Client: A loop of my target carries a tyrosine that the starting binder meets with both phenylalanine and leucine side chains. The target is an N-acetylmuramoyl-L-alanine amidase from Bacillota, or possibly one domain of it, and the binder is a 68-residue minibinder.

Target: MTVELLPVNPYSRPGIPLEQVNGIVIHYVGNPGTTAAQNHSYFENLAQTGETYASSHFLVGLEGEIIQNVPLDEIAYCSNQRNEDTISIECCHPDDSGAFNQATYDSLVQLTRWLMEAYDLDTDQVIRHYDVTGKICPKSFVENPEEWEQFLKDLEQ

Starting binder: QKFLGFDLEEIFEEAKNLSEEELEELIEYYGEEYAKQQKGYSEEEKARARRFFARILRAFIRLKKEAQ

Modelled complex:
């Protein structure tokens, strides 16, 4: 895991305390074939462009690499009203199906289980962006509910 | 573009030349508007929502002013 904190800025890292963690929200980046480093740069560039409000605590890349963008004691701008009490993970995917390759999936499972232990969470507190707003995110876990259920089972190991 | 149902850039334009007292009134107003949008929240949950959104506004306004 590499820590590459975003600069404090109004659009991707506001510097607001995350006072409680009641859940983990799983996302996909939605840009097929992009790397964790490229998505990190996108969040960083929002400080200059101001074109939207977006960031995640973590990115999980196509090779299973993990970048931390935001300290765990600060909010990220990823999960709408649940920004106030969740950790967010954005996952890269190779194609338009949104399906995670094995390296990304394995790192996602390990990272999520680590966070669940750190914050004393159970699997019903691990949710999709879909569960917060109805957005089709992460696409493969929404369109293929059996894959989401398998992910939750893998967290219980 | 809206964030959590609000255009923060427009709110900044309202806020940028206000006195500290007027600014606090504006932040309280928008914190309450955000809390009202949270259907089904208890009074305690609404109170947390008000404070949460007020923190977002204070951070946004401060950081925008620092960038000028």
């Amino acid at each position: 895991m590499t820590v590459e904190l975003l600069p404090v800025n109004p659009y991707s890292r506001p510097g607001i305390p995350l006072e409680q963690v009641n859940g983990i929200v799983i996302h996909y980046v939605g840009n097929p074939g992009t790397t964790a480093a490229q998505n990190h740069s996108y969040f960083e560039n929002l400080a200059q462009t101001g074109e939207t409000y977006a960031s995640s605590h973590f990115l999980v890349g196509l090779e299973g690499e993990i970048i931390q963008n935001v300290p765990l004691d600060e909010i990220a701008y990823c999960s709408n009203q649940r920004n106030e009490d969740t950790i967010s993970i954005e996952c890269c995917h190779p194609d338009d199906s949104g399906a995670f390759n094995q390296a990304t999936y394995d790192s996602l499972v390990q990272l999520t289980r680590w966070l669940m232990e750190a914050y004393d969470l159970d699997t019903d507190q691990v949710i999709r962006h879909y569960d917060v707003t109805g957005k089709i995110c992460p696409k493969s876990f929404v369109e293929n509910p059996e894959e989401w259920e398998q992910f939750l089972k893998d967290l219980e190991q | 573009q809206k964030f959590l149902g609000f255009d923060l850039e427009e709110i900044f334009e309202e806020a940028k030349n206000l006195s500290e007292e007027e600014l606090e009134e504006l932040i309280e107003y928008y914190g309450e508007e955000y809390a009202k949008q949270q259907k089904g929240y208890s009074e305690e949950e609404k109170a947390r929502a008000r404070r949460f959104f007020a923190r977002i506004l204070r951070a946004f306004i401060r950081l925008k002013k620092e960038a000028q």

How does the binder sit?

Consultant: That tyrosine is the target's Tyr53, on a site made of loops. The binder's Phe3, Leu8 and Phe60 lie against it, while helix 3, which includes Phe60, runs from the target's Asn83 and Glu84 past Ile16 to Pro10 and Tyr11. All structures and outcomes here are computed predictions, and none is an experimental measurement.

Client: Would a Phe52Glu binder be preferred over the starting design?

Consultant: No, it is predicted to bind far worse. Phe52, on helix 3, rests against the target's Ile75, Asn83 and Glu84, and with glutamate the binder has no reliable placement. Losing the ring and bringing a negative charge near Glu84 probably both hurt.

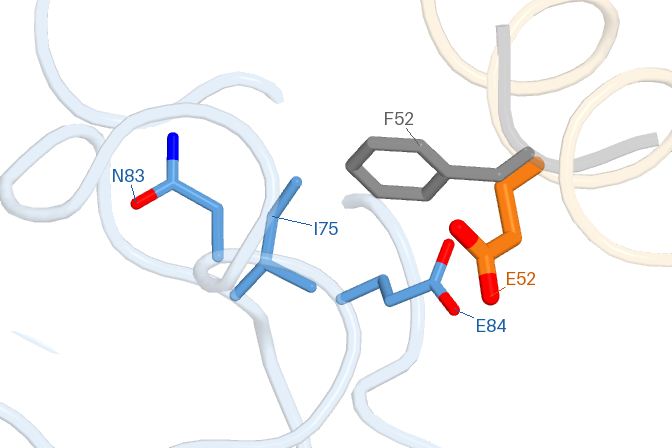
Phe52Glu laid onto the earlier pose near Ile75, Asn83 and Glu84, with the old side chain gray, the new one orange and target residues blue. Here and below, any dashes link polar atoms that lie close in one sampled model; the text follows the consensus of the predictions, so the two can differ.

Client: What does Tyr34Gln do to the interaction?

Consultant: It is predicted to loosen it. Tyr34, on helix 2, only grazes the target's Gln81, yet the variant's position becomes uncertain. So small a contact hardly explains that; the ring may help support the binder's fold.

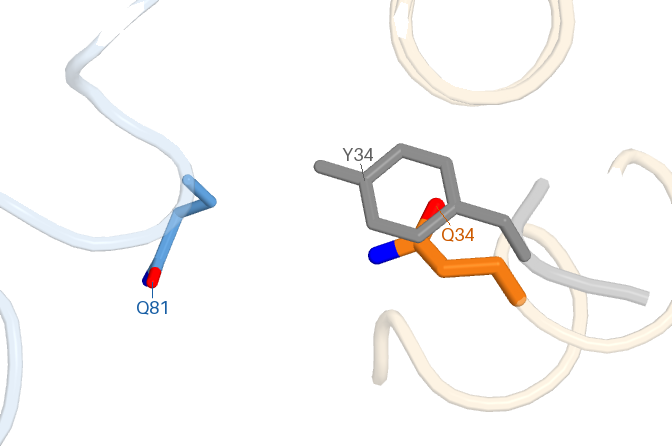
Tyr34Gln beside the target's Gln81.

Client: Assume Phe3Pro, Leu8Phe and Lys64Met go in together. Is binding predicted to drop?

Consultant: Yes, steeply, and no dependable pose remains. Phe3, in the binder's opening loop, lies against the target's Tyr53 and Tyr77, and Leu8 on helix 1 also meets Tyr53. Lys64 on helix 3 touches Pro10 and hydrogen-bonds to Tyr11, a bond methionine cannot replace. The blame could fall on any of these mutations.

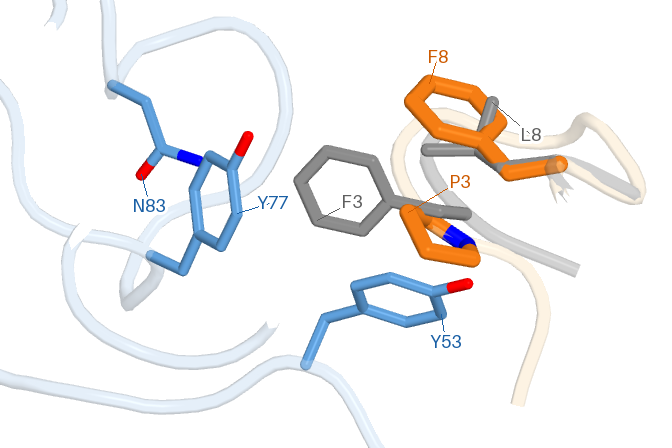
Phe3Pro and Leu8Phe laid onto the earlier pose near the target's Tyr53, Tyr77 and Asn83.

Client: Would Tyr41Trp be preferred for engaging the target?

Consultant: Yes, it is predicted to bind better and becomes the running best. Tyr41, in a binder loop, just brushes the target's Gln81, whereas tryptophan packs against it. The broader ring probably bridges a gap there. The binder's Gln1 also gains contact with the target's Glu51.

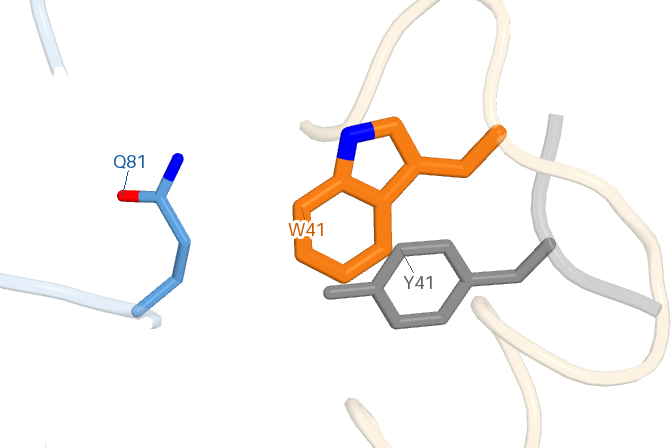
Tyr41Trp beside the target's Gln81.

Client: With Trp41 kept, what do Phe3Ala, Phe52Arg and Arg55Ile do together?

Consultant: They greatly loosen the predicted interaction, leaving the pose unresolved. The design gives up the ring against the target's Tyr53 and Tyr77 and the ring against Asn83 and Glu84. It also loses Arg55 on helix 3, which lies along Ile16, hydrogen-bonds to the Pro17 backbone and forms a salt bridge with Glu19. Their separate costs are unknown.

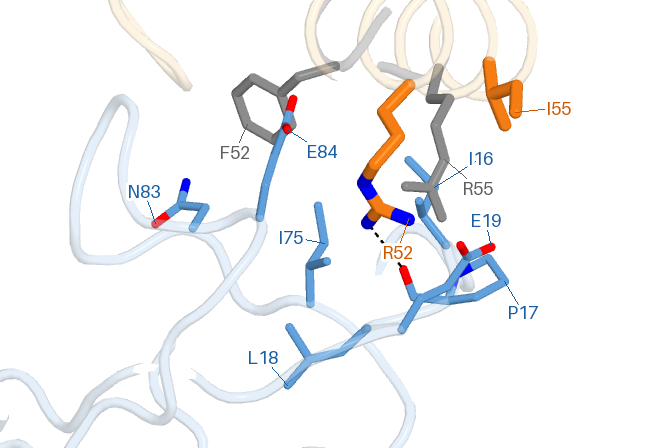
Phe52Arg and Arg55Ile near the target's Ile16, Pro17, Glu19, Ile75, Asn83 and Glu84.

Client: Suppose we introduce Leu8Tyr. Does predicted binding fall?

Consultant: Yes, by a large margin. Leu8 fits against the target's Tyr53, but with tyrosine the binder finds no convincing position. I infer that this spot suits a compact, flexible hydrocarbon better than a long, rigid ring.

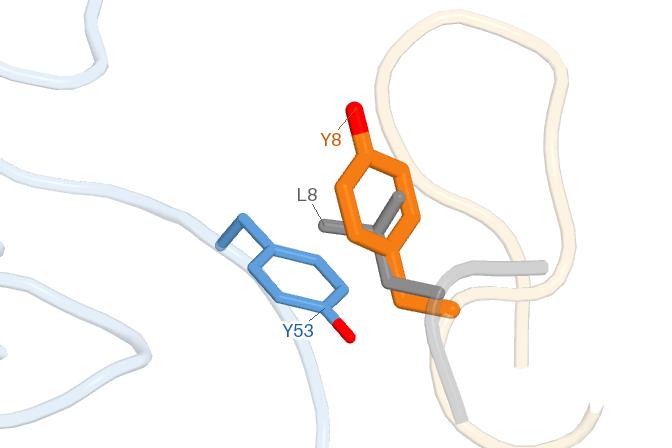
Leu8Tyr laid onto the earlier pose beside the target's Tyr53.

Client: Would Phe52Tyr be preferred over the running best?

Consultant: Yes, predicted binding improves, and Tyr52 joins Trp41 in the running best. The ring still rests on the target's Asn83 and Glu84, and the residue now hydrogen-bonds to Asn83 and the backbone of Asn80. The added hydroxyl seems to satisfy the polar rim of this patch without sacrificing packing.

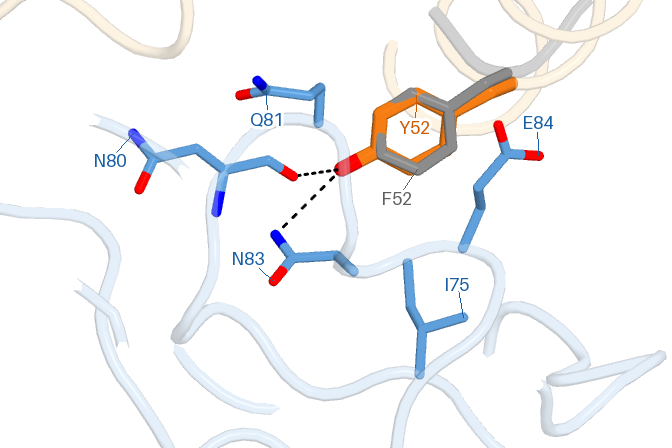
Phe52Tyr among the target's Ile75, Asn80, Gln81, Asn83 and Glu84.

Client: How does Ile56Val affect the interaction?

Consultant: The predicted interaction holds, so the running best keeps isoleucine. Both side chains reach from helix 3 to the target's Ile16, suggesting that the extra carbon matters little. Meanwhile the binder's Tyr52 picks up contact with Ile75 and loses its bond to the Asn80 backbone.

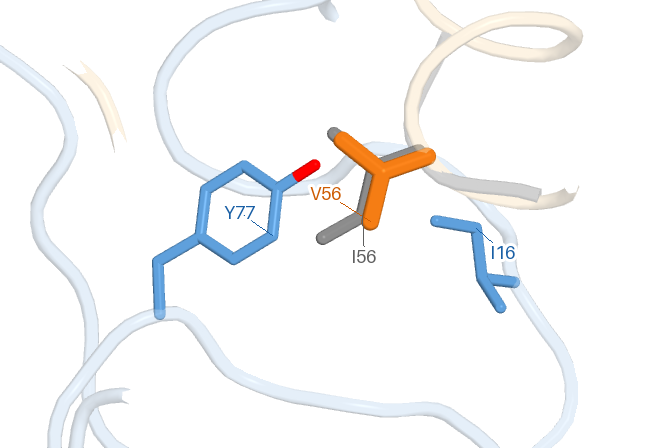
Ile56Val near the target's Ile16 and Tyr77.

Client: If we make Lys2Arg, is binding expected to drop?

Consultant: No, it is expected to stay level, and the mutation is not adopted. In the opening loop, either residue only skims the target's Tyr53, and both offer a flexible chain with a positive charge.

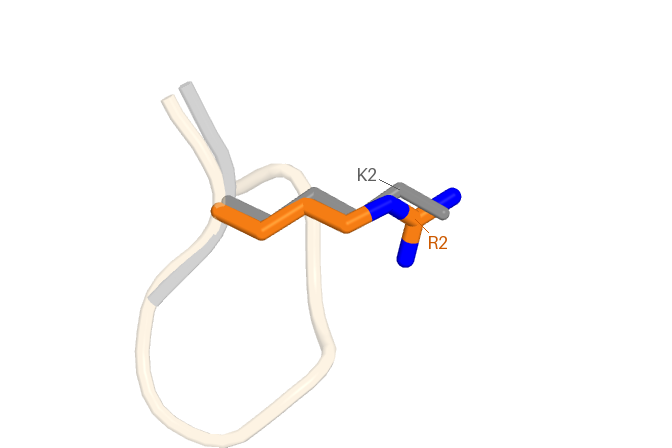
Lys2Arg, with no target residue close enough to be drawn.

Client: Would Tyr52Gln engage the target better than the running best?

Consultant: No, the running best is predicted to bind far better. Tyr52 combines packing on the target's Asn83 and Glu84 with hydrogen bonds to Asn80 and Asn83, while the glutamine variant has no trustworthy pose. Glutamine can hydrogen-bond too, so, as with glutamate, the missing ring is the likely problem.

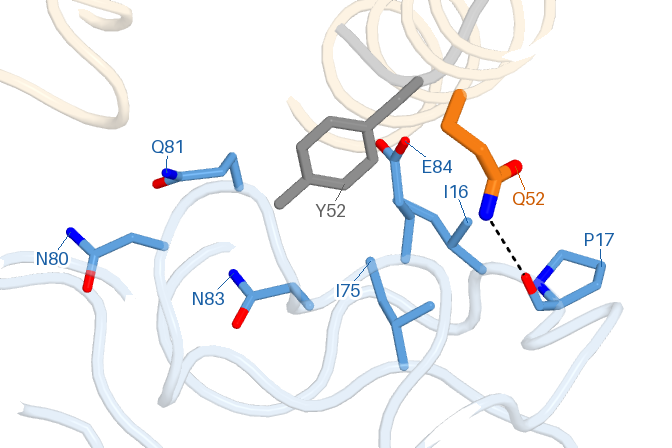
Tyr52Gln near the target's Ile16, Pro17, Ile75, Asn80, Gln81, Asn83 and Glu84.

Client: What does Lys2Trp do to the interaction?

Consultant: It weakens the predicted interaction. Tryptophan makes the same glancing contact with the target's Tyr53 as lysine, and the binder's Tyr52 even gains Ile75, so the contacts don't explain the decline. Since arginine is tolerated, this position may prefer a flexible, charged residue.

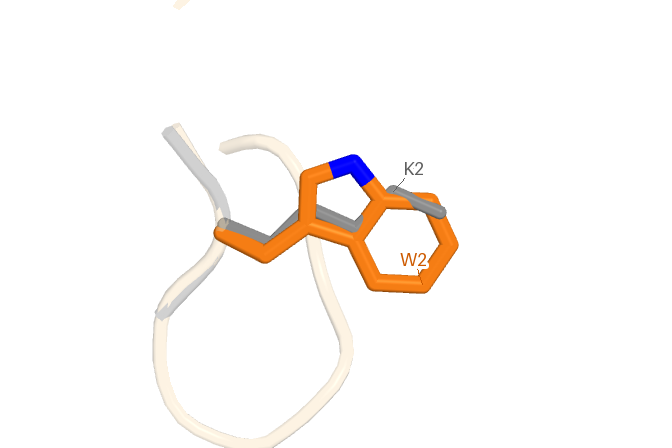
Lys2Trp, with no target residue near enough to show.

Client: Assume Arg55Val, Ile56Asp and Lys64Tyr together. Is binding predicted to drop?

Consultant: Yes, sharply, with no settled pose. Valine cannot keep Arg55's salt bridge to the target's Glu19, aspartate puts a charge where Ile56 meets the nonpolar Ile16, and tyrosine replaces the lysine that touches Pro10 and bonds to Tyr11. Each is a plausible cause, but none is isolated.

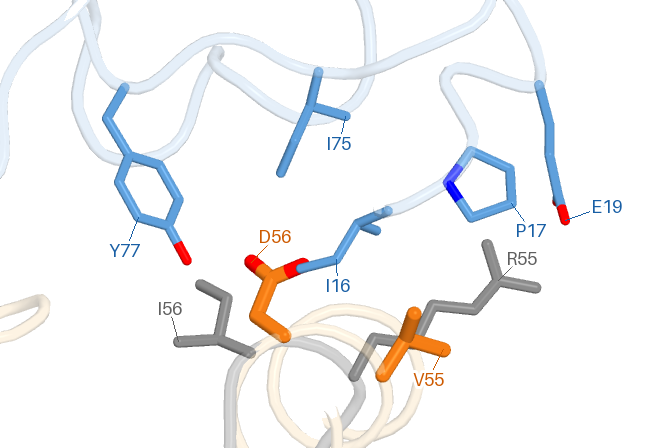
Arg55Val and Ile56Asp laid onto the earlier pose near the target's Ile16, Pro17, Glu19, Ile75 and Tyr77.

Client: Would Leu4His be preferred over the running best?

Consultant: No, it is predicted to bind less well. In the opening loop, histidine lies against the target's Asn80 just as leucine does, and the binder's Ile56 gains contact with Tyr77. The cause isn't evident from those contacts, though leucine's nonpolar shape may simply fit better.

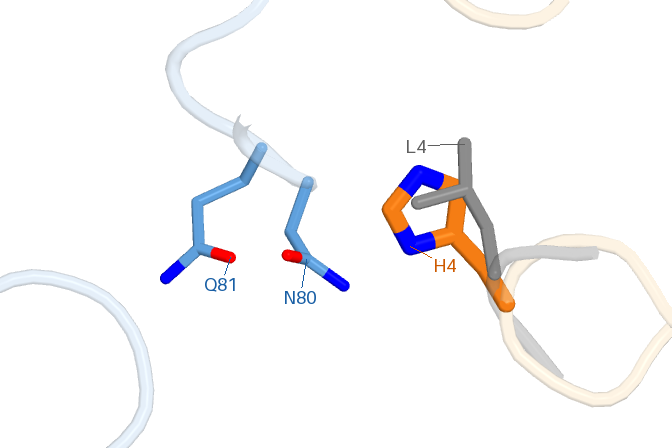
Leu4His near the target's Asn80 and Gln81.

Client: What do Arg48Gln, Arg55Glu and Phe60Leu do in combination?

Consultant: They loosen the predicted interaction severely, and the binder cannot be placed with confidence. Arg48 and Arg55 on helix 3 form salt bridges with the target's Glu84 and Glu19, respectively; one arginine becomes neutral and the other takes a potentially repelling charge. Phe60 spans Pro10, Tyr11 and Tyr53, which leucine may be too small to do. The loss belongs to the whole set.

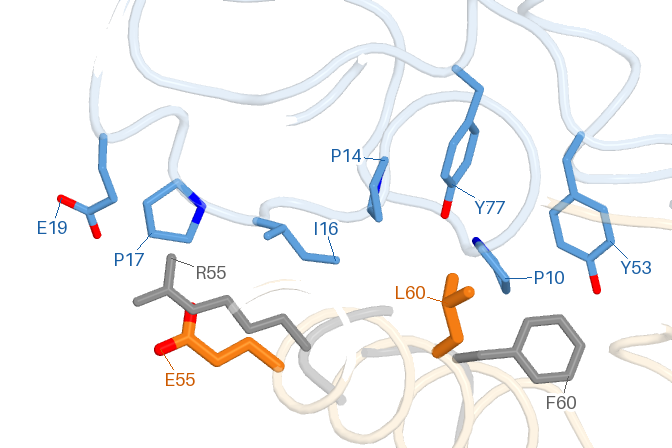
Phe60Leu and Arg55Glu near the target's Pro10, Pro14, Ile16, Pro17, Glu19, Tyr53 and Tyr77.

Client: Suppose Leu8Tyr goes into the running best now that it has Tyr52. Does predicted binding fall?

Consultant: Yes, heavily again. Leucine's contact with the target's Tyr53 gives way to an undetermined pose. The hydrogen bonds at binder position 52 apparently cannot compensate for a poor fit here.

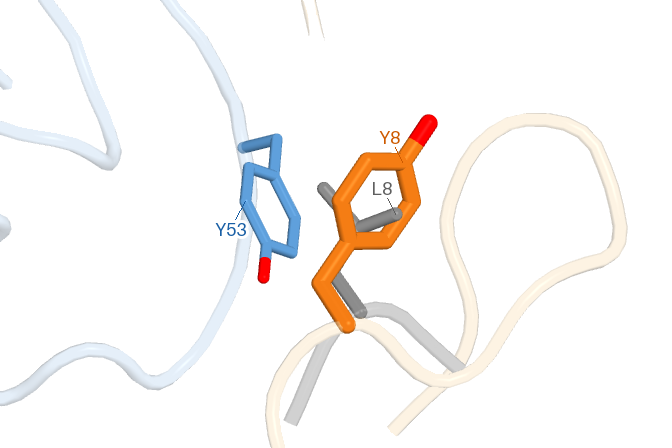
Leu8Tyr beside the target's Tyr53.

Client: Would a design with Lys2Arg, Ala49Gly and Ile56Val be preferred?

Consultant: Yes, it is predicted to bind better, and all three mutations enter the running best. The contacts offer no clear reason. Arg2 still skims the target's Tyr53, position 49 on helix 3 has no consistent target contact before or after, and Val56 only brushes Ile16 and Tyr77 where isoleucine packs on Ile16. Lys2Arg and Ile56Val are each neutral alone, so the gain may come from Ala49Gly or from the combination.

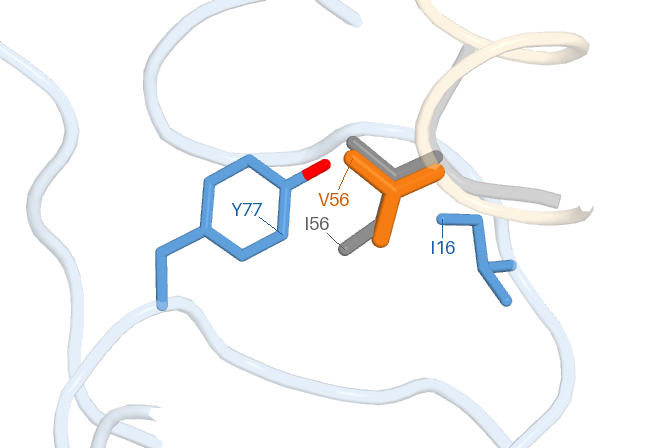
Ile56Val, from the combined design, near the target's Ile16 and Tyr77.

Client: What does Leu8Tyr do on this new background?

Consultant: It greatly loosens the predicted interaction. This time there is a pose to inspect, and tyrosine scarcely reaches the target's Tyr53, against which leucine sits snugly. The bigger side chain makes less contact, which points to a mismatch in shape.

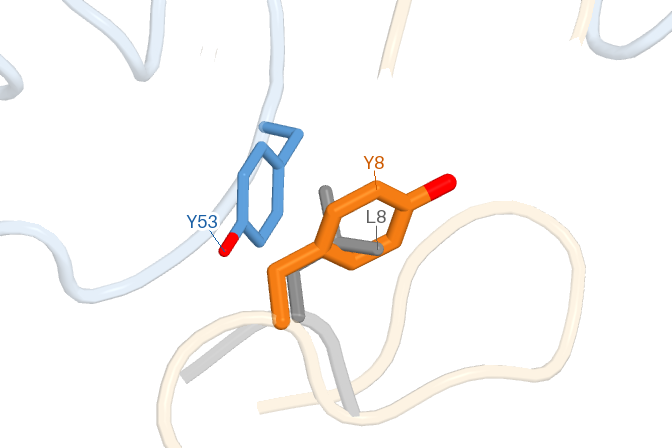
Leu8Tyr in the updated binder, beside the target's Tyr53.

Client: Assume Leu8Phe instead. Is binding predicted to drop?

Consultant: Yes, though less than with tyrosine. Phenylalanine also only grazes the target's Tyr53, and the binder loses both Leu4's packing on Asn80 and Tyr52's bond to that residue's backbone. The ring itself seems to disturb the fit, with tyrosine's hydroxyl adding a further penalty.

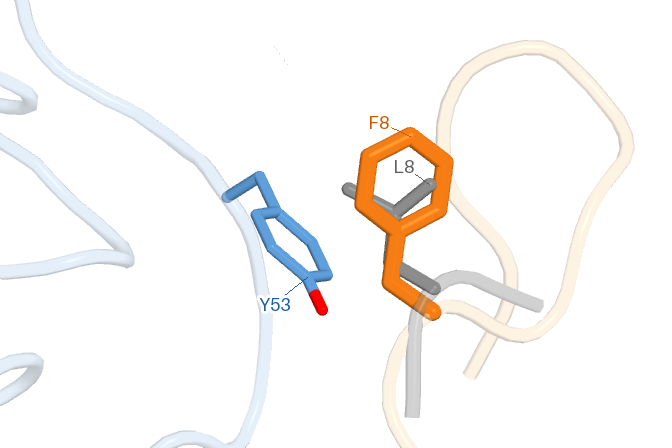
Leu8Phe beside the target's Tyr53.

Client: Would Phe3Val be preferred over the running best?

Consultant: No, it is predicted to bind far worse, without a credible pose. Phe3 contacts both Tyr53 and Tyr77 of the target, and valine is probably too short to span them. That agrees with the losses in the combined designs carrying proline or alanine here, and this time the position is isolated.

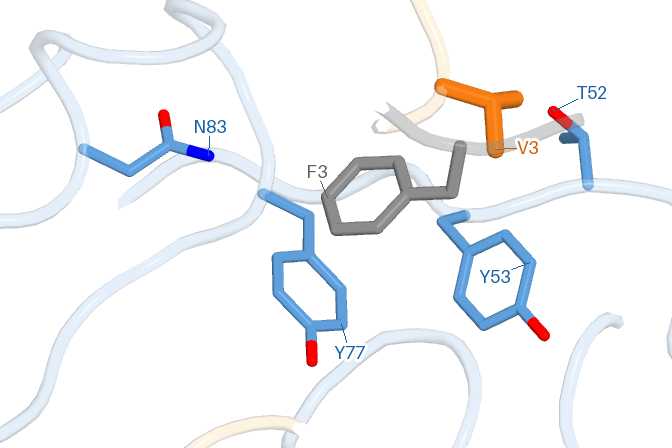
Phe3Val near the target's Thr52, Tyr53, Tyr77 and Asn83.

Client: Which design comes out best overall?

Consultant: The one carrying Lys2Arg, Tyr41Trp, Ala49Gly, Phe52Tyr and Ile56Val. It is predicted to bind far better than the start, with a confidently modelled interface.

Final binder: QRFLGFDLEEIFEEAKNLSEEELEELIEYYGEEYAKQQKGWSEEEKARGRRYFARVLRAFIRLKKEAQ

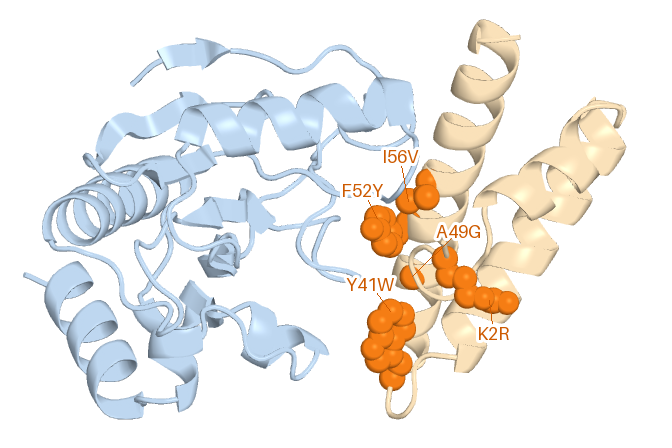
The whole final complex, with the target pale blue, the binder pale orange and side chains that differ from the start as orange spheres.

Client: So what does this target want from a binder?

Consultant: The predictions favor rings in particular places: phenylalanine at binder position 3 against the target's Tyr53 and Tyr77, tryptophan at 41 against Gln81, and tyrosine at 52, packing and hydrogen-bonding around Asn80, Asn83 and Glu84. They favor leucine at 8 against Tyr53 and at 4 against Asn80, while isoleucine or valine serves at 56.

In the modelled interface, the binder's Arg48 and Arg55 pair with the target's Glu84 and Glu19. Ala59, Phe60 and Leu63 cover the patch around Pro10 and Ile16, and Glu9 and Lys64 hydrogen-bond to Tyr11. These look worth keeping, though none is tested alone.

The predictions disfavor a ring at binder position 8, a small side chain at 3, and a polar residue without a ring at 52. They also count against histidine at 4, tryptophan at 2 and glutamine at 34, even though the last two positions hardly touch the target.